Client: Which surface of the target, a ricin B lectin domain-containing protein from Streptomyces, does this minibinder cover?

Consultant: A patch made mostly of loops, against which the 63-residue binder lays its second and third helices. Every structure and binding effect we discuss is a computed prediction, not a measurement.

Client: Here is the target sequence: MRRLLTAAAAGAAALGLLGPVTAAHSAPAKAPAQARAQAQAPAAVGQYIWNLHANGEFCLTPKGNGKANGTIVTLWTCTDTAPQRWHRDSRDRLVNDASGKCLTPQGNAYNTNGAVLTLWTCGTNDSQEWSSKTRTLLHAHSFKAITPKGGSVANGVYATLWTNNAYSYQTWGLTGR

And this is the starting binder: MDFKELMRKYFEKNLKKSKDPEAFEALFELVIDFLEFMEKKGASEEQKAEFAKAYLKQMKKLL

Modelled complex:
Amino acid sequence: MRRLLTAAAAGAAALGLLGPVTAAHSAPAKAPAQARAQAQAPAAVGQYIWNLHANGEFCLTPKGNGKANGTIVTLWTCTDTAPQRWHRDSRDRLVNDASGKCLTPQGNAYNTNGAVLTLWTCGTNDSQEWSSKTRTLLHAHSFKAITPKGGSVANGVYATLWTNNAYSYQTWGLTGR
Amino acid sequence: MDFKELMRKYFEKNLKKSKDPEAFEALFELVIDFLEFMEKKGASEEQKAEFAKAYLKQMKKLL
Repeated sequence: MRRLLTAAAAGAAALGLLGPVTAAHSAPAKAPAQARAQAQAPAAVGQYIWNLHANGEFCLTPKGNGKANGTIVTLWTCTDTAPQRWHRDSRDRLVNDASGKCLTPQGNAYNTNGAVLTLWTCGTNDSQEWSSKTRTLLHAHSFKAITPKGGSVANGVYATLWTNNAYSYQTWGLTGR
Repeated sequence: MDFKELMRKYFEKNLKKSKDPEAFEALFELVIDFLEFMEKKGASEEQKAEFAKAYLKQMKKLL
């Protein structure tokens, strides 16, 4: 319930004159010709990353649908919305459609069991590279698997990195449910 | 060691014995795809061995 109570009380303190910047309008559904002008998501349609242990009922989700750097990524009931959609870019990063940020081990700790996954601005470091071609997501450099903390598949559980033991809760779908 | 060939030989030897051949084949295809990815990324022999061992353990449960 509380997630909606923080309605953006956007103060008009922004001194930015939006007139010039309004040439970049929000992303209406549009033919490919307009894709570049709007900083639209890359041509790929965003995919849900859902846990196969629970028959696709739980998706990788930034906590509270947050967009800020450091937002923890959790498991949450799949809602078919932009905060739960991810696309793979040309550098093998998993980019969150709603925020434009990358799936990133906290502190870039991609070789540490238990490292919590977060949103972070997409950069060029190794921590943001993933294998997204299979049912089990692996970090591209440590080969650790995305793992619900403690092996528990439930709302609010943190997504972490852990040694891939081929457990069912370490197996994820990357396409339309 | 050629872990992909080892997994392939294990798969071919045991497919007919499996009580769930579709799941057995799915695990085999998954481990091959991951091993190919790991090789492309320069994974150590120890990393590949641990990975193959984890998948063999799951595949054995289907026999």

What happens with Lys41 to Gly plus Ala43 to Trp in the binder?

Consultant: That mutant ranks far lower than the start, which remains the working design. Originally, Lys41 in helix 2 forms a salt bridge with target Glu129, and both it and the loop residue Ala43 lie against target Phe143. The mutant cannot be placed reliably. Glycine may loosen the helix, or tryptophan may crowd the loop, but their effects cannot be separated.

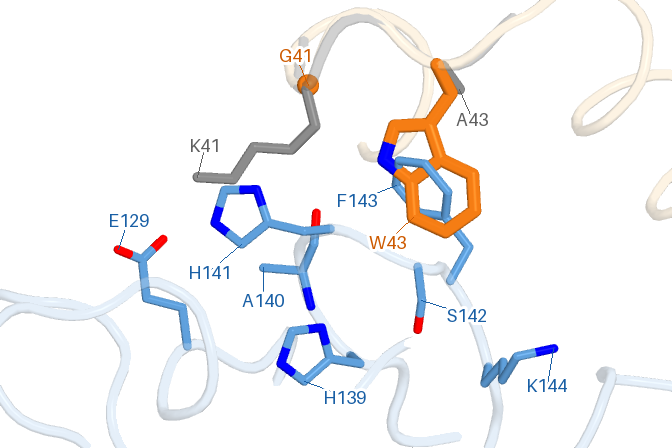
Lys41 to Gly and Ala43 to Trp, overlaid on the earlier pose near target Glu129 and Phe143, with old side chains gray, new ones orange and target residues blue. Here and below, any dashes link polar atoms that lie close in one sampled model; some don't hold up in repeat predictions, and the text doesn't count them.

Client: What about Gln58 to Asp?

Consultant: It ranks far lower. Gln58, in helix 3, rests against target Ala166, whereas the mutant has no dependable docking. Aspartate is shorter and charged, probably a poor partner for that nonpolar side chain.

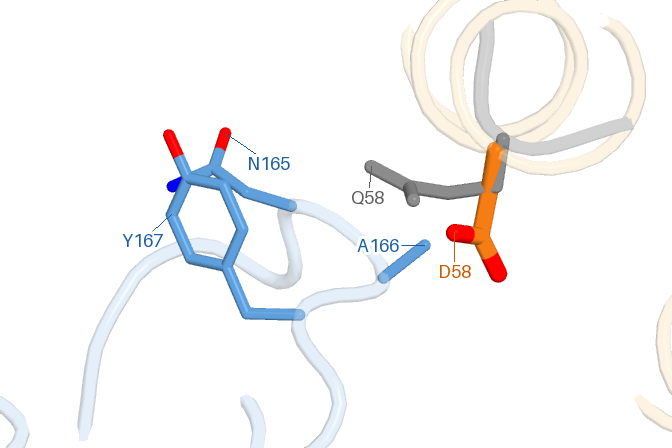
Gln58 to Asp, overlaid on the earlier pose near target Asn165, Ala166 and Tyr167.

Client: And Phe37 to Thr with Met38 to Ile?

Consultant: This pair also ranks far lower. From helix 2, Phe37 spans target Ser131, Ala140 and Phe143, while Met38 meets that same Phe143. The mutant's placement is uncertain. Shorter, branched side chains plausibly cover this patch less well, though neither substitution can be blamed alone.

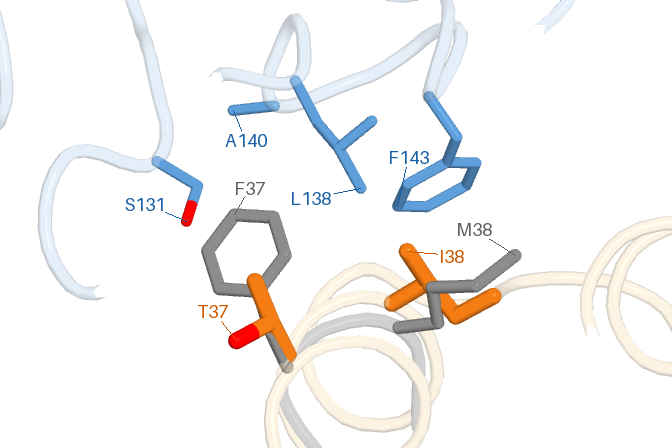
Phe37 to Thr and Met38 to Ile, overlaid on the earlier pose near target Ser131, Leu138, Ala140 and Phe143.

Client: How does Tyr55 to Phe fare?

Consultant: It ranks lower. Tyr55 in helix 3 contacts target Ala166, and no trustworthy arrangement emerges for the mutant. Only the hydroxyl is removed, suggesting that this polar group contributes.

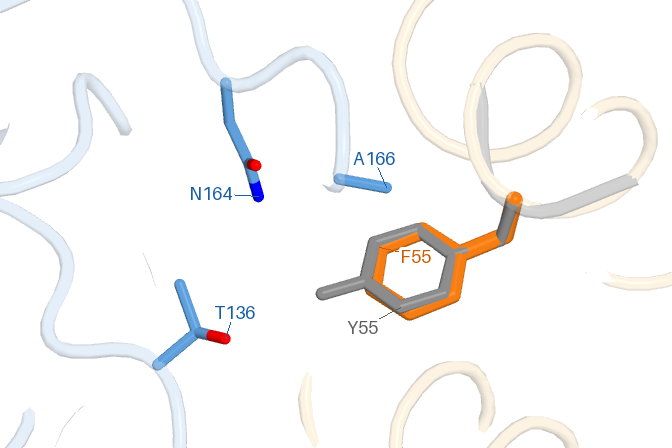
Tyr55 to Phe, overlaid on the earlier pose near target Thr136, Asn164 and Ala166.

Client: Suppose we combine Asp33 to Tyr and Lys41 to Tyr?

Consultant: The combination ranks lower. In the working design, Asp33 of helix 2 touches target Thr134, and Lys41 reaches target Glu129 and Phe143. The added rings may be hard to accommodate, but the new contacts are too uncertain to tell.

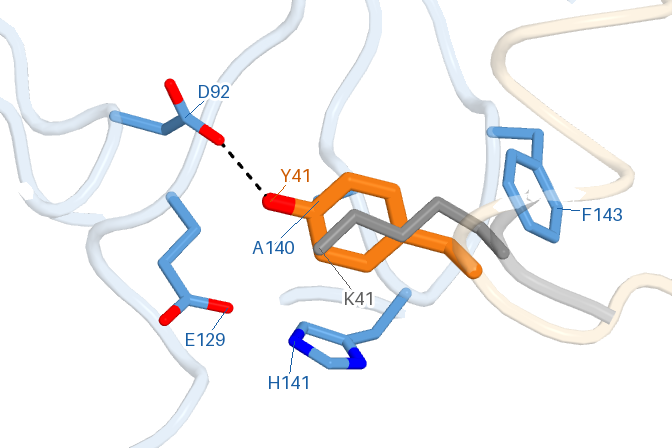
Lys41 to Tyr near target Glu129, Ala140 and Phe143.

Client: What does Phe34 to Val do?

Consultant: This mutant ranks far higher and becomes the working design. Phe34 in helix 2 contacts target Thr134, Thr136 and Leu138; valine keeps the latter two. The binder shifts, bringing its Phe37 against target Leu138 and losing the salt bridge from its Lys41 to target Glu129. A smaller hydrophobic side chain seems to let the helix settle better, and that bridge appears dispensable.

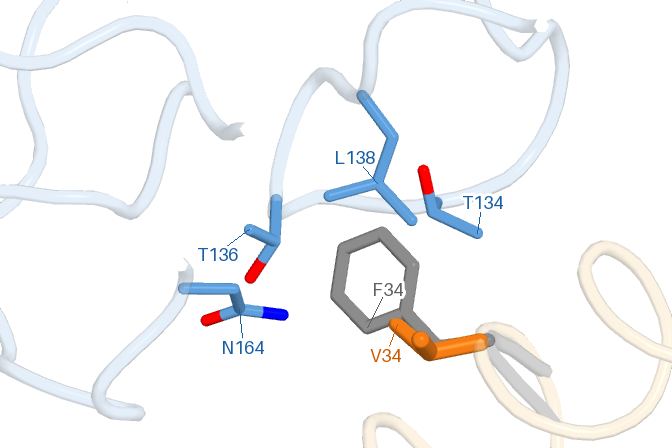
Phe34 to Val near target Thr134, Thr136 and Leu138, with the old binder overlaid on the new pose.

Client: With Val34 in place, what about Ala43 to Tyr?

Consultant: The result ranks far lower. Alanine sits against target Phe143, while tyrosine leaves the complex poorly defined. Together with the earlier tryptophan mutant, this suggests that the binder's loop has little room for a ring.

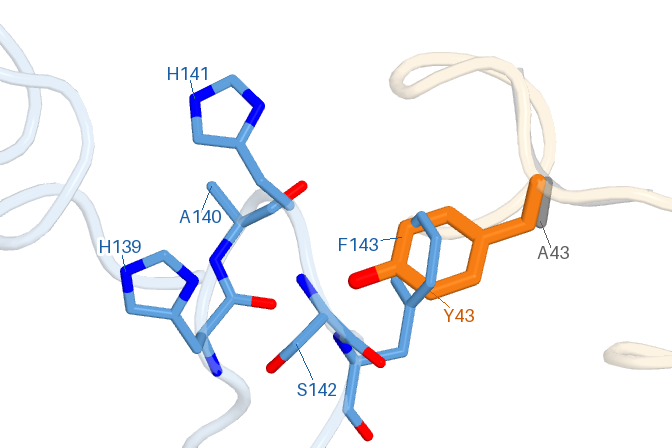
Ala43 to Tyr, overlaid on the earlier pose near target His141, Ser142 and Phe143.

Client: And Asp33 to Asn?

Consultant: Asparagine ranks lower. Aspartate grazes target Lys133 and Thr134; after a shift in the binder's position, asparagine only brushes Thr134. Such faint contacts do not clearly explain the drop.

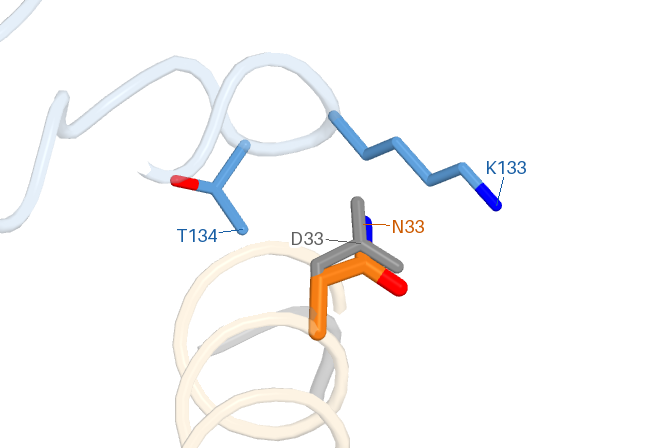
Asp33 to Asn beside target Lys133 and Thr134.

Client: How about Glu29 to Leu with Asp33 to Thr?

Consultant: Together they rank higher, and both enter the working design. Glu29 in helix 2 skims target Met1 and Arg2, whereas leucine has no lasting contact. The binder shifts, and its Thr33 now rests against target Thr134. Threonine's methyl group may improve the fit, or leucine may stabilize the helix; neither is tested alone.

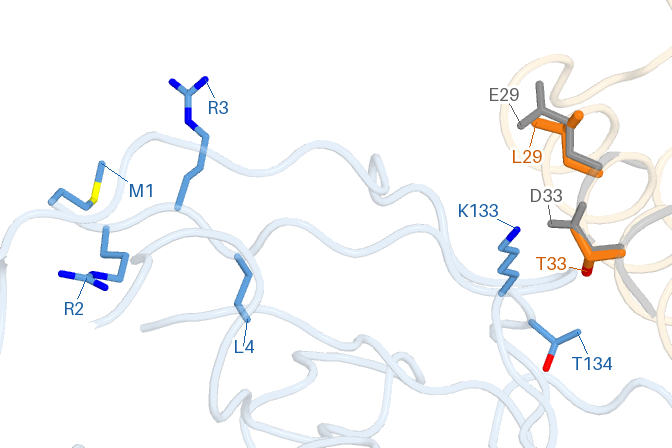
Glu29 to Leu and Asp33 to Thr, with target Met1, Arg2, Lys133 and Thr134.

Client: What follows from Leu30 to Asp?

Consultant: It ranks far higher, so Asp30 joins the working design. Leucine, in helix 2, lies against target Arg135 and Thr171. As the binder repositions, aspartate gives up Thr171 but stays against Arg135 and forms a salt bridge with it. Pairing that positive side chain with a negative one is the likely benefit.

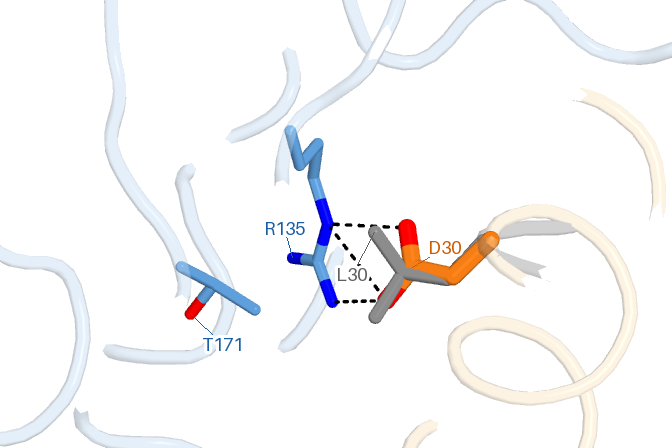
Leu30 to Asp near target Arg135 and Thr171, with the old binder overlaid on the new pose.

Client: And Glu25 to Asp?

Consultant: The ranking is essentially unchanged, and Glu25 stays. Neither side chain at this helix 2 position holds a contact with the target, so length probably matters little.

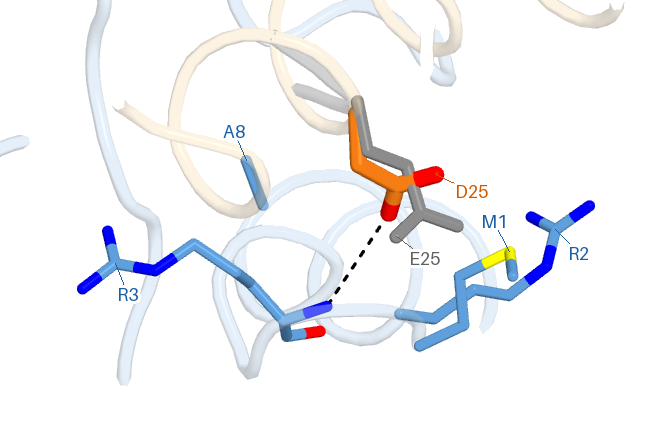
Glu25 to Asp, with target Met1, Arg2, Arg3 and Ala8.

Client: What about Glu25 to Arg?

Consultant: That ranks about level too and is not kept. Arginine likewise finds no stable partner on the target, which may be why reversing the charge is tolerated.

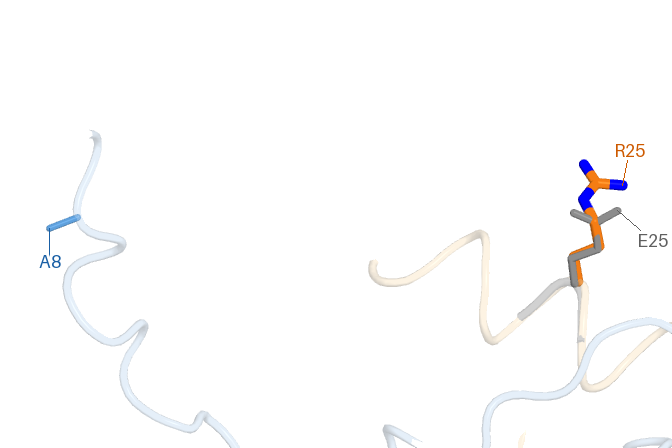
Glu25 to Arg, with target Ala8.

Client: How does Gln47 to Thr compare?

Consultant: It roughly ties with the working design, which keeps Gln47. Glutamine in helix 3 leans on target Phe143, while the shorter threonine scarcely reaches it. That particular contact seems to contribute little.

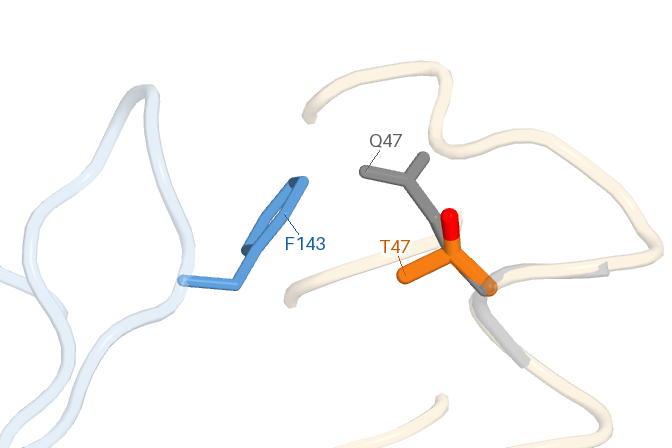
Gln47 to Thr beside target Phe143.

Client: And Glu22 to Gln?

Consultant: The rank hardly moves, so Glu22 remains. Its light contacts from helix 2 to target Leu4 and Thr6 fade with glutamine, apparently at little cost.

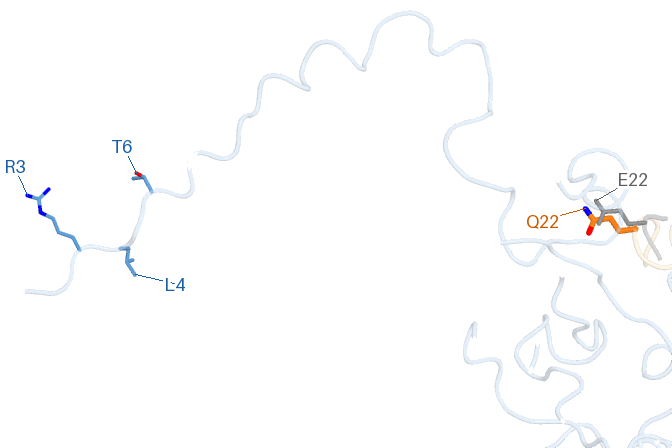
Glu22 to Gln, with target Arg3, Leu4 and Thr6.

Client: What happens with Ala23 to Ile?

Consultant: This mutant ranks about the same and is left aside. Neither residue at this helix 2 position engages the target consistently, so the extra hydrophobic bulk presumably has nothing there to cover.

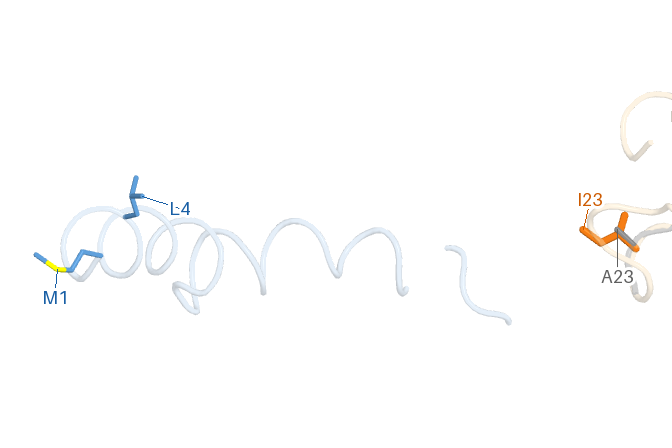
Ala23 to Ile, with target Met1 and Leu4.

Client: And Phe51 to Tyr?

Consultant: It ranks on a par with the working design, and Phe51 stays. Phenylalanine in helix 3 contacts target Leu138, Phe143 and Asn164. Tyrosine loses Leu138 but keeps the other two and hydrogen-bonds to their backbones. The polar gain may simply offset the hydrophobic loss.

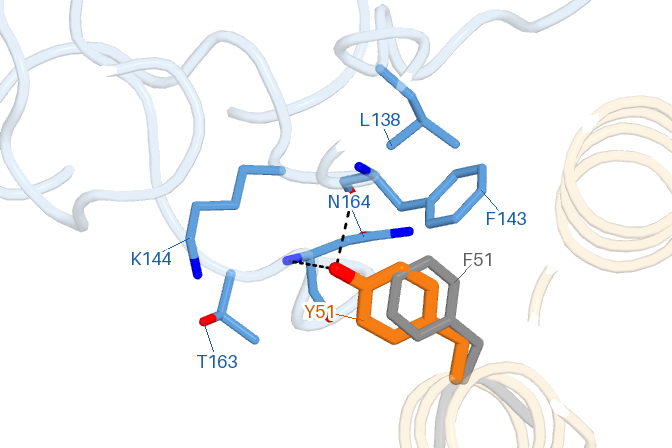
Phe51 to Tyr among target Leu138, Phe143 and Asn164.

Client: Which design comes out best overall?

Consultant: The one carrying Glu29 to Leu, Leu30 to Asp, Asp33 to Thr and Phe34 to Val. It ranks far higher than the start, and its interface is predicted with confidence.

Its sequence is: MDFKELMRKYFEKNLKKSKDPEAFEALFLDVITVLEFMEKKGASEEQKAEFAKAYLKQMKKLL

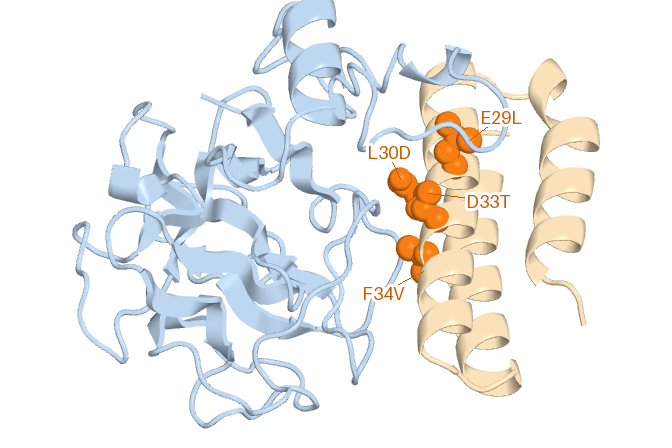
The whole final complex, with the target pale blue, the binder pale orange and side chains that differ from the start as orange spheres.

Client: So what does this target want from a binder?

Consultant: The predictions favor a hydrophobic center over target Leu138 and Phe143. The binder's Phe37 and Phe51 reach both, compact Val34 meets Leu138, and Met38, Lys41 and small Ala43 gather around Phe143. To one side, they favor an acidic Asp30 facing target Arg135, and Thr33 against target Thr134, the latter supported only together with Leu29. On helix 3, they favor keeping Tyr55, which in the final model hydrogen-bonds to target Thr136 and Asn164, and Gln58, which lies against target Ala166 and Tyr167.

Binder positions 22, 23, 25 and 47 tolerate the substitutions tried, and position 51 accepts tyrosine. For predicted binding, avoid bulky rings at 34 and 43, asparagine at 33, phenylalanine at 55 and aspartate at 58. Be wary too of replacing Phe37, Met38 or Lys41, although the evidence there comes only from paired substitutions.